# Substitutions in a minibinder against a Bifidobacterium helix-turn-helix protein

The target is a DNA-binding helix-turn-helix protein from Bifidobacterium.

Target sequence: MTFQESLSKAIELQRVRLGVSVAEFAERLGITRQYYYELRQNKTLWKIDDLGKIAEALELESVWTLLDMAKHESGLVQNLAV

Starting binder: SSEELDRFVISLAREIAREAIENGFSPKQVRDAAEFLEDLIRLYRERKGEEEEEEEEEEEEELAELVVAILRKYRRMIEERAREVEEEEEQ

Predicted starting complex, target first:
């Protein structure tokens, strides 16, 4: 699993944890549901410059919190594969 | 803490570089990984502030070397494609 994929997973898990629908989350970001699905499928790259707004929409303290969650997801997948 | 941030950034940078170099990425994906890592380094430097400088010098050197490693792979991929095109034209 690439880091971009780990980032997508962390974002989805936090969205679900908050109980925020895809439609509501896309609205928070000012994007369409279709564009969100493209980001989630890694058809489009998550860029560092955009992660600040994403972290804010996920009610996270900072981009660093989001990056840490993504790094943890990468480690969790490896642990589960063992 | 500052040491935790340093370790996190180095670990993440190594991961990004390794995937770009060792996976079957396209040239665009390799270049995108280099850009993401460059942006990560800028964000890291902003978070550290003007923390001087000598204590972080070795980590910044490693981060720079990781970017260079990705770009070297990108250059090799582009050169190989150019060589393949030239060979096809000779046939």
């Amino acid at each position: 699993m690439t880091f971009q994929e780990s980032l997508s997973k962390a974002i989805e898990l936090q969205r679900v944890r908050l109980g925020v629908s895809v439609a509501e989350f896309a609205e928070r970001l000012g994007i369409t549901r279709q564009y969100y699905y493209e980001l989630r499928q890694n058809k489009t790259l998550w860029k560092i410059d955009d992660l600040g707004k994403i972290a804010e929409a996920l009610e996270l303290e900072s981009v660093w919190t989001l990056l840490d969650m993504a790094k943890h997801e990468s480690g969790l997948v490896q642990n589960l594969a063992v | 803490s500052s040491e935790e941030l340093d370790r996190f950034v180095i670990s993440l940078a190594r991961e990004i570089a390794r995937e770009a170099i060792e996976n079957g990425f396209s040239p665009k994906q390799v270049r995108d990984a280099a850009e993401f890592l460059e942006d990560l380094i800028r964000l890291y430097r902003e978070r550290k502030g003007e923390e001087e400088e000598e204590e972080e010098e070795e980590e910044e050197e490693e981060l720079a070397e990781l970017v260079v490693a990705i770009l070297r792979k990108y250059r090799r991929m582009i050169e190989e494609r150019a060589r393949e095109v030239e060979e096809e034209e000779e046939q």

Every structure and outcome here was computed, so each verdict reflects a predicted interface score and not a measurement.

## Aspartate in place of Ser11, alanine in place of Asn23

This mutant was inferior to the starting design by the score. The binder's Ser11 had hydrogen-bonded to target Lys71, whereas aspartate found no stable partner. Binder Glu15 also lost its bonds to target Lys71 and Ser74, touching Leu76 instead. Position 23 made no lasting contact in either form.

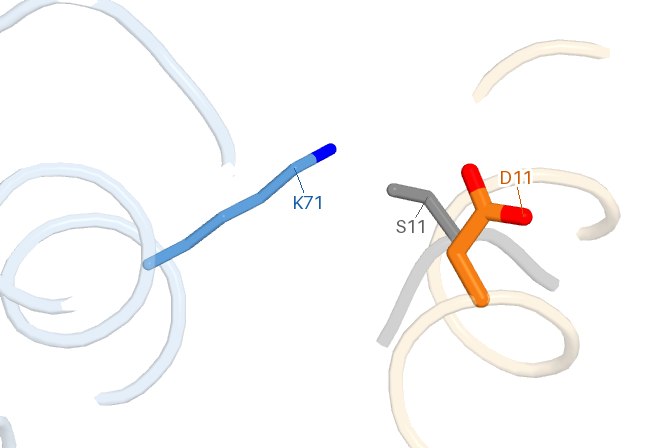
Aspartate in place of Ser11 near target Lys71, with the old side chain gray, the new one orange and target residues blue. Here and below, any dashes link polar atoms that lie close in one sampled model; only those that persist from model to model count as bonds in the text.

## Aspartate in place of Ser11

Alone, this substitution came out far behind in the prediction, with no reliable binding pose. A negative charge near target Lys71 looks attractive, but here it did not substitute for serine's hydrogen bond. The contacts did not explain why adding Ala23 had softened the loss.

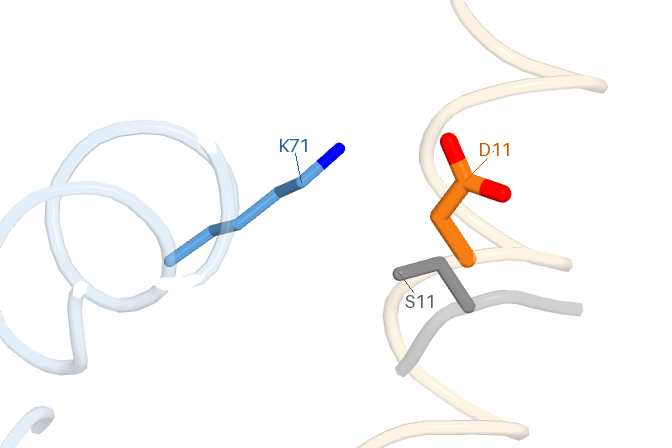
Aspartate in place of Ser11, with target Lys71.

## Serine in place of Leu43

Predicted affinity was much lower. Leu43, on the binder's second helix, had rested against target Ile48 and Trp64, and the mutant could not be docked with confidence. A small, polar serine probably left those greasy side chains poorly covered.

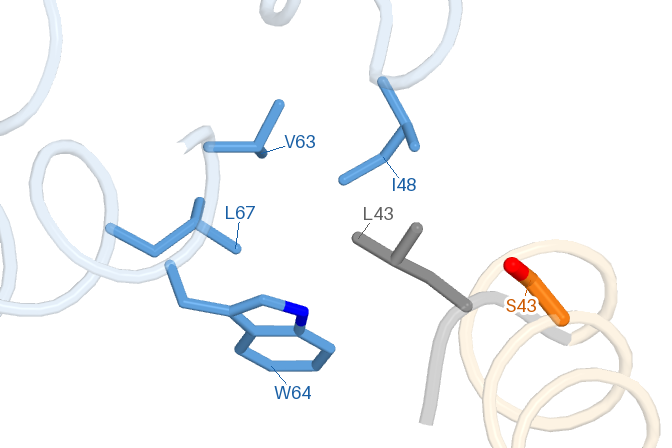
Serine in place of Leu43, overlaid on the earlier pose, with target Ile48, Val63, Trp64 and Leu67.

## Tryptophan in place of Phe8, methionine in place of Phe36

The pair was far inferior by the score, and its placement was uncertain. Binder Phe8 had lain against target Trp64, Leu67, Asp68 and Lys71, and binder Phe36 against Phe3 and Ile48. Either the bulkier ring at 8 or the missing ring at 36 could have been responsible.

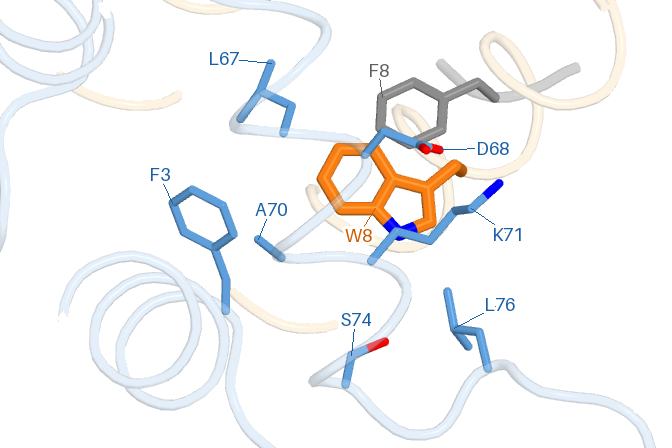
Tryptophan in place of Phe8, with target residues including Leu67, Asp68 and Lys71.

## Valine in place of Leu40

This mutant fell far behind in the prediction and had no dependable pose. The binder's Leu40 had touched target Trp64. Valine is also hydrophobic, but it is shorter and less suited to helices, so shape may have mattered.

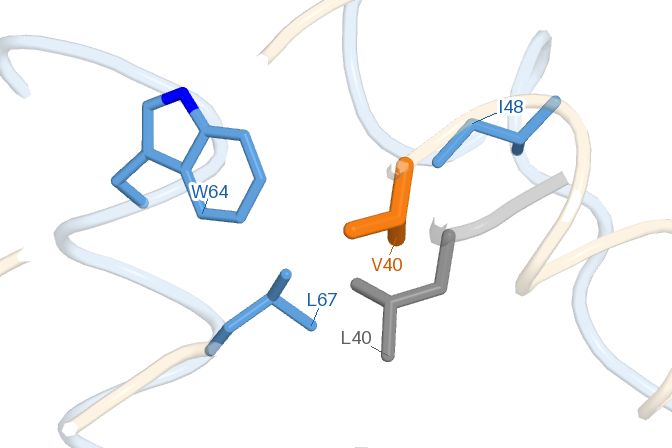
Valine in place of Leu40, with target Ile48, Trp64 and Leu67.

## Valine in place of Leu43

Predicted affinity dropped sharply, and no convincing complex emerged. Together with the serine result, this suggested that covering target Ile48 and Trp64 took leucine's reach and shape, beyond simple hydrophobicity.

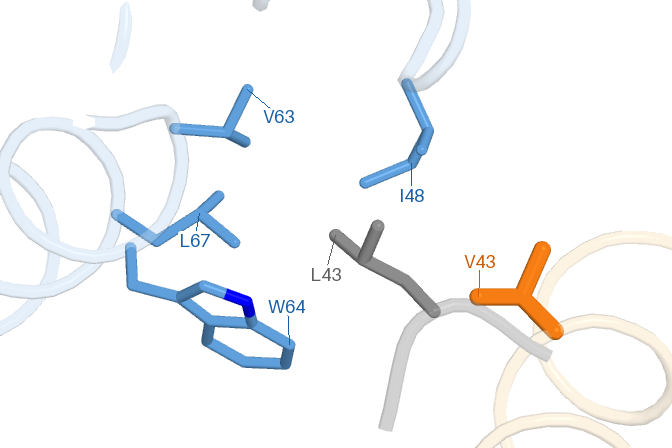
Valine in place of Leu43, overlaid on the earlier pose, with target Ile48, Val63, Trp64 and Leu67.

## Histidine in place of Asp39, leucine in place of Tyr44

By the score, this mutant was far inferior. Binder Asp39 had sat against target Ile48, near the like-charged Asp49, while binder Tyr44 only grazed Trp64. Despite removing that charge, the pair gave no trustworthy pose, and the two effects could not be separated.

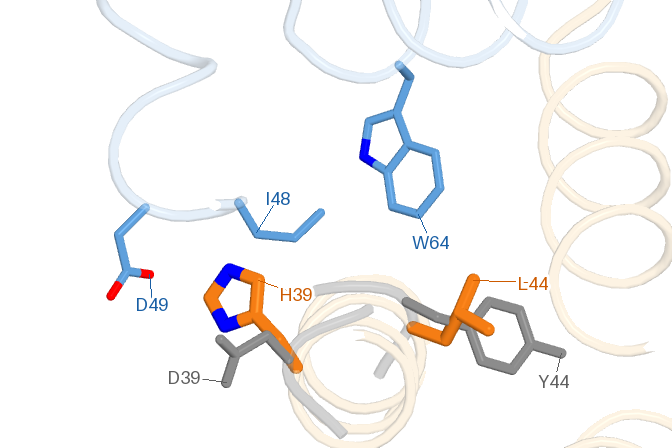
Histidine in place of Asp39 and leucine in place of Tyr44, overlaid on the earlier pose, with target Ile48, Asp49 and Trp64.

## Histidine in place of Phe36

The mutant came out far behind, with its position on the target unresolved in the prediction. Histidine kept a ring at this binder position, but a smaller, more polar one, probably a poor partner for target Phe3 and Ile48.

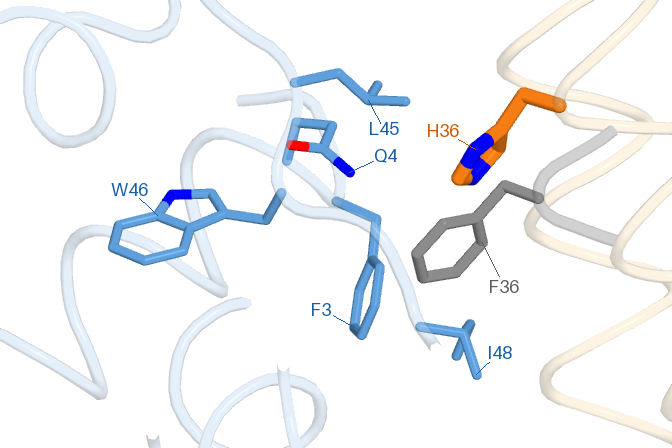
Histidine in place of Phe36, overlaid on the earlier pose, with target residues including Phe3 and Ile48.

## Lysine in place of Phe25, arginine in place of Lys28

Predicted affinity was lower. Phe25, in a binder loop, had leaned on target Thr2, and lysine gave up that contact. Position 28 had no steady partner before or after. Binder Leu12 also lost touch with target Lys71, and a new salt bridge from binder Arg42 to target Asp49 apparently did not compensate.

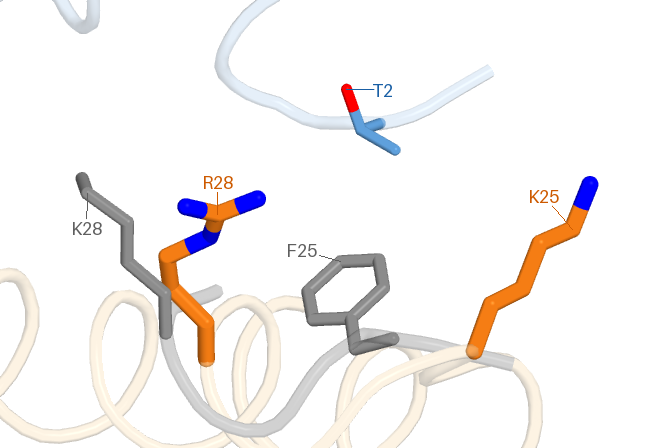
Lysine in place of Phe25 and arginine in place of Lys28, with target Thr2.

## Glycine in place of Asp39, alanine in place of Glu87

This mutant was superior by the score and replaced the starting sequence as the working design. Glycine only brushed target Ile48 but removed the negative charge beside Asp49. Binder Phe36 gained target Leu51 and binder Arg42 paired with Asp49, while binder Glu15 lost its hydrogen bond to Ser74.

Position 87 had no lasting target contact. Charge relief was a plausible contributor, but neither substitution was tested alone.

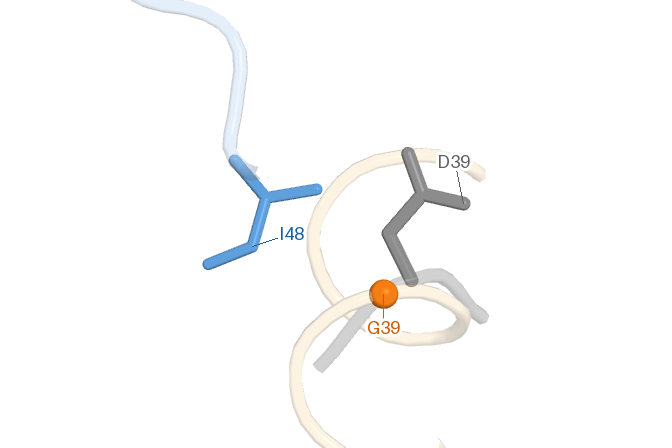
Glycine in place of Asp39, with target Ile48.

## Leucine in place of Phe8

Predicted affinity was higher, and leucine was carried forward. Where the binder's phenylalanine had touched target Trp64, Leu67, Asp68 and Lys71, leucine kept only Asp68. However, binder Leu12 now reached target Leu67, Glu19 packed against target Phe3, and Glu15 regained target Ser74. The smaller side chain may have let the first helix settle better.

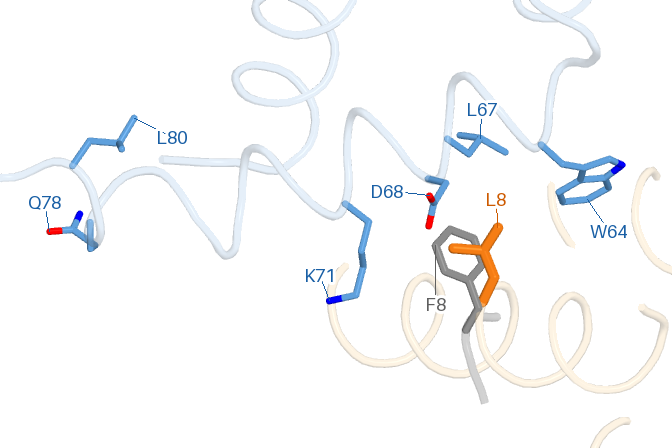
Leucine in place of Phe8, with target residues including Trp64, Leu67, Asp68 and Lys71.

## Aspartate in place of Ser11, aspartate in place of Glu19

The prediction put this mutant about level with the working design, so it was not kept. Binder Asp11 now formed a salt bridge with target Lys71, which serine had only skimmed. Binder Asp19 kept its contact with target Thr2 and its hydrogen bond to the Phe3 backbone, but stopped packing against Phe3.

Binder Phe36 gained target Trp46 and Lys47, and Glu15 lost target Ser74. Gains and losses may have cancelled, and the effect of Asp11 seemed to depend on the surrounding sequence.

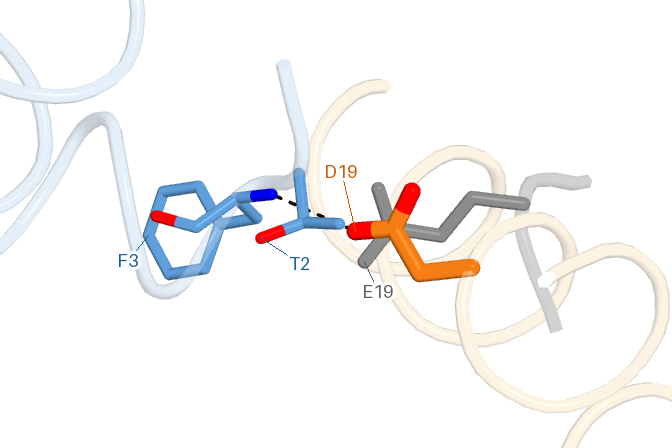
Aspartate in place of Glu19, with target Thr2 and Phe3.

## Methionine in place of Glu15

Methionine came out ahead in the prediction and joined the working design. The binder's glutamate had made a salt bridge with target Lys71 and a hydrogen bond to Ser74, whereas methionine packed against Phe3 and Ser74. Covering the aromatic Phe3 was probably worth more than those polar bonds, which compete with water.

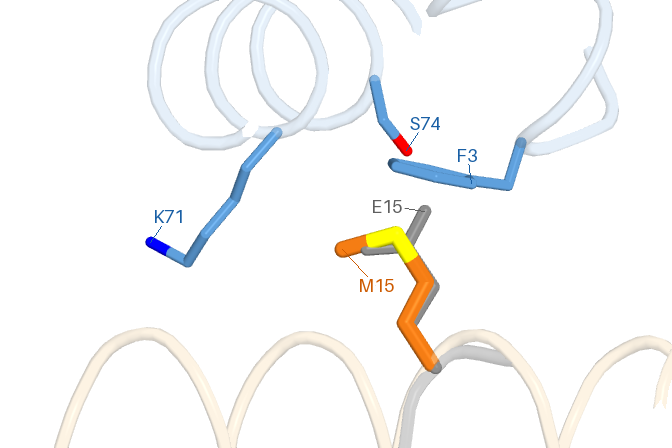
Methionine in place of Glu15, with target Phe3, Lys71 and Ser74.

## Asparagine in place of Arg42

Predicted affinity was essentially unchanged, and arginine stayed. The binder lost its salt bridge to target Asp49 and asparagine made no stable contact, suggesting that the bridge contributed little.

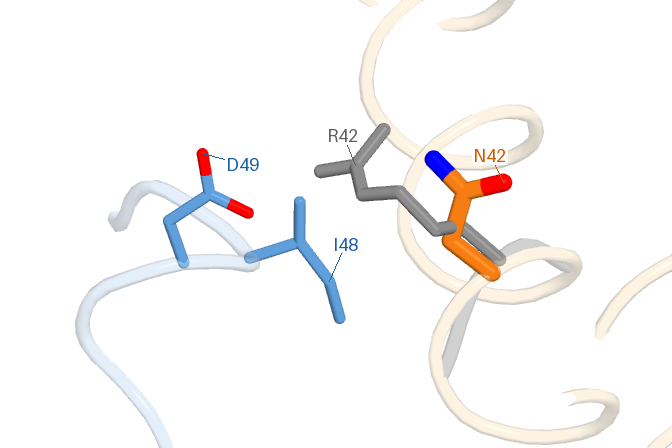
Asparagine in place of Arg42, with target Ile48 and Asp49.

## Serine in place of Phe36, phenylalanine in place of Leu43

This pair was far inferior by the score and yielded no credible pose. Binder Phe36 had by now covered target Phe3, Leu7, Ile48 and Leu51, a patch serine could hardly fill. Phenylalanine at 43 might also have crowded target Ile48 and Trp64, leucine's former partners.

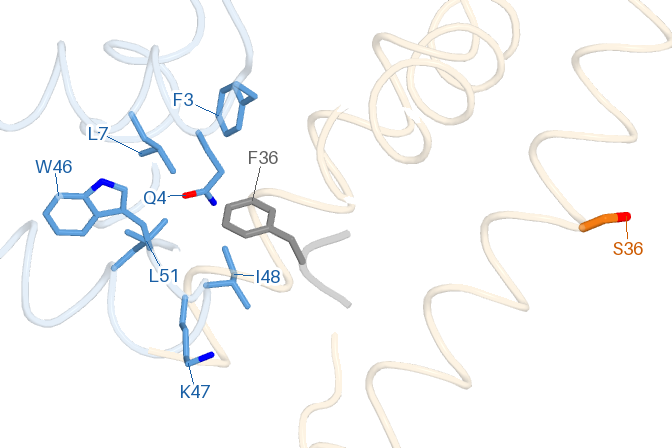
Serine in place of Phe36, overlaid on the earlier pose, with target residues including Phe3, Leu7, Ile48 and Leu51.

## Phenylalanine in place of Leu40

Predicted affinity was much lower. The ring kept leucine's contacts with target Ile48 and Trp64 and added Leu67. Binder Ser11 switched from packing against target Lys71 to hydrogen bonding, and Met15 reached target Leu76. These contacts did not explain the loss, though with valine also faring badly, a narrow size preference seemed likely.

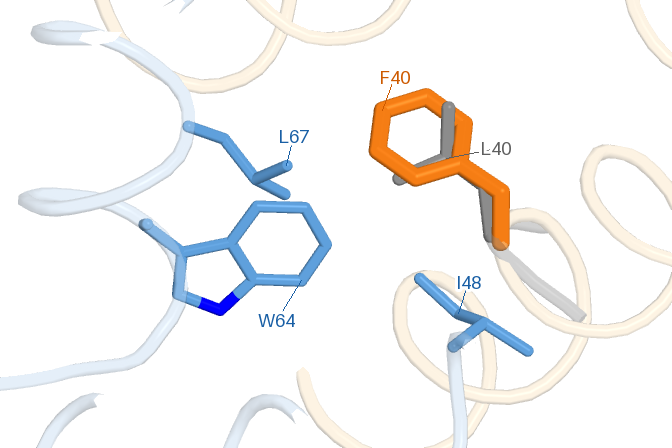
Phenylalanine in place of Leu40, with target Ile48, Trp64 and Leu67.

## Lysine in place of Arg18, aspartate in place of Gly39

The score showed no real difference, and the working design stood. Binder position 18 had no steady partner either way. The restored Asp39 again lay against target Ile48 near Asp49, and binder Phe36 lost target Leu51. This tolerance weakened the case that charge relief had driven the earlier gain.

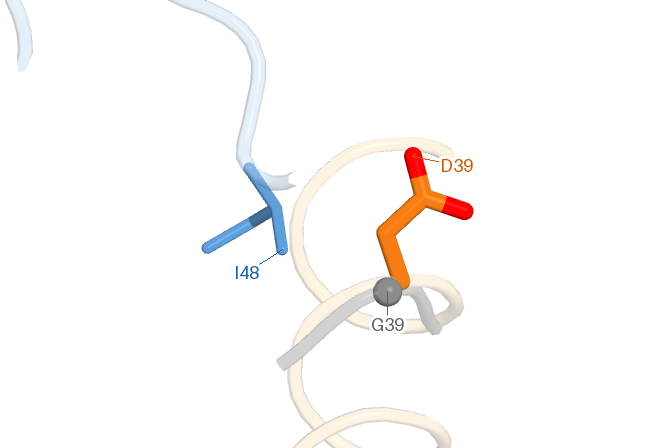
Aspartate in place of Gly39, with target Ile48.

## The final design and what the target favors

The best design carried leucine in place of Phe8, methionine in place of Glu15, glycine in place of Asp39 and alanine in place of Glu87. It came out far ahead of the start in the prediction, with a confidently modelled interface.

Final binder: SSEELDRLVISLARMIAREAIENGFSPKQVRDAAEFLEGLIRLYRERKGEEEEEEEEEEEEELAELVVAILRKYRRMIEERAREVEAEEEQ

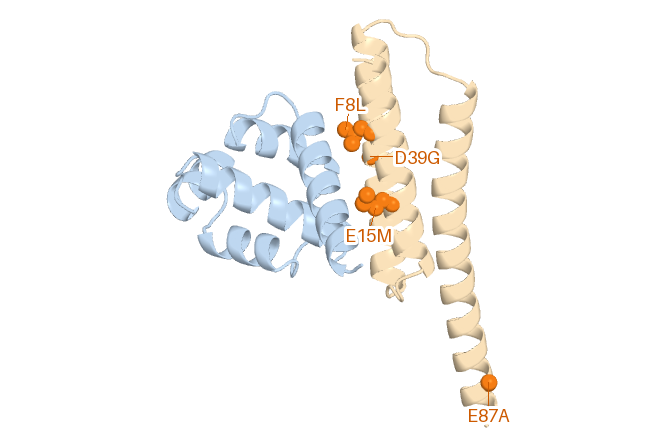
The final complex, with the target pale blue, the binder pale orange and side chains that differ from the start as orange spheres.

The predictions favor well-fitted hydrophobic side chains over the target's Phe3, Ile48 and Trp64. On the binder's second helix, that means phenylalanine at 36 and leucine at 40 and 43. On the first, they favor leucine at 8 and methionine at 15, while Leu5, Val9, Leu12 and Ile16 complete the modelled surface but were never varied. At the edge, binder Glu19 bonds to the target's Phe3 backbone, and Phe25 covers Thr2.

The predictions argue against polar residues at binder position 36, smaller ones at 43, and either shrinking or enlarging Leu40. They give little reason to chase salt bridges: the one from binder Arg42 was dispensable, Glu15's was profitably traded for packing, and no mutant with Asp11 came out ahead.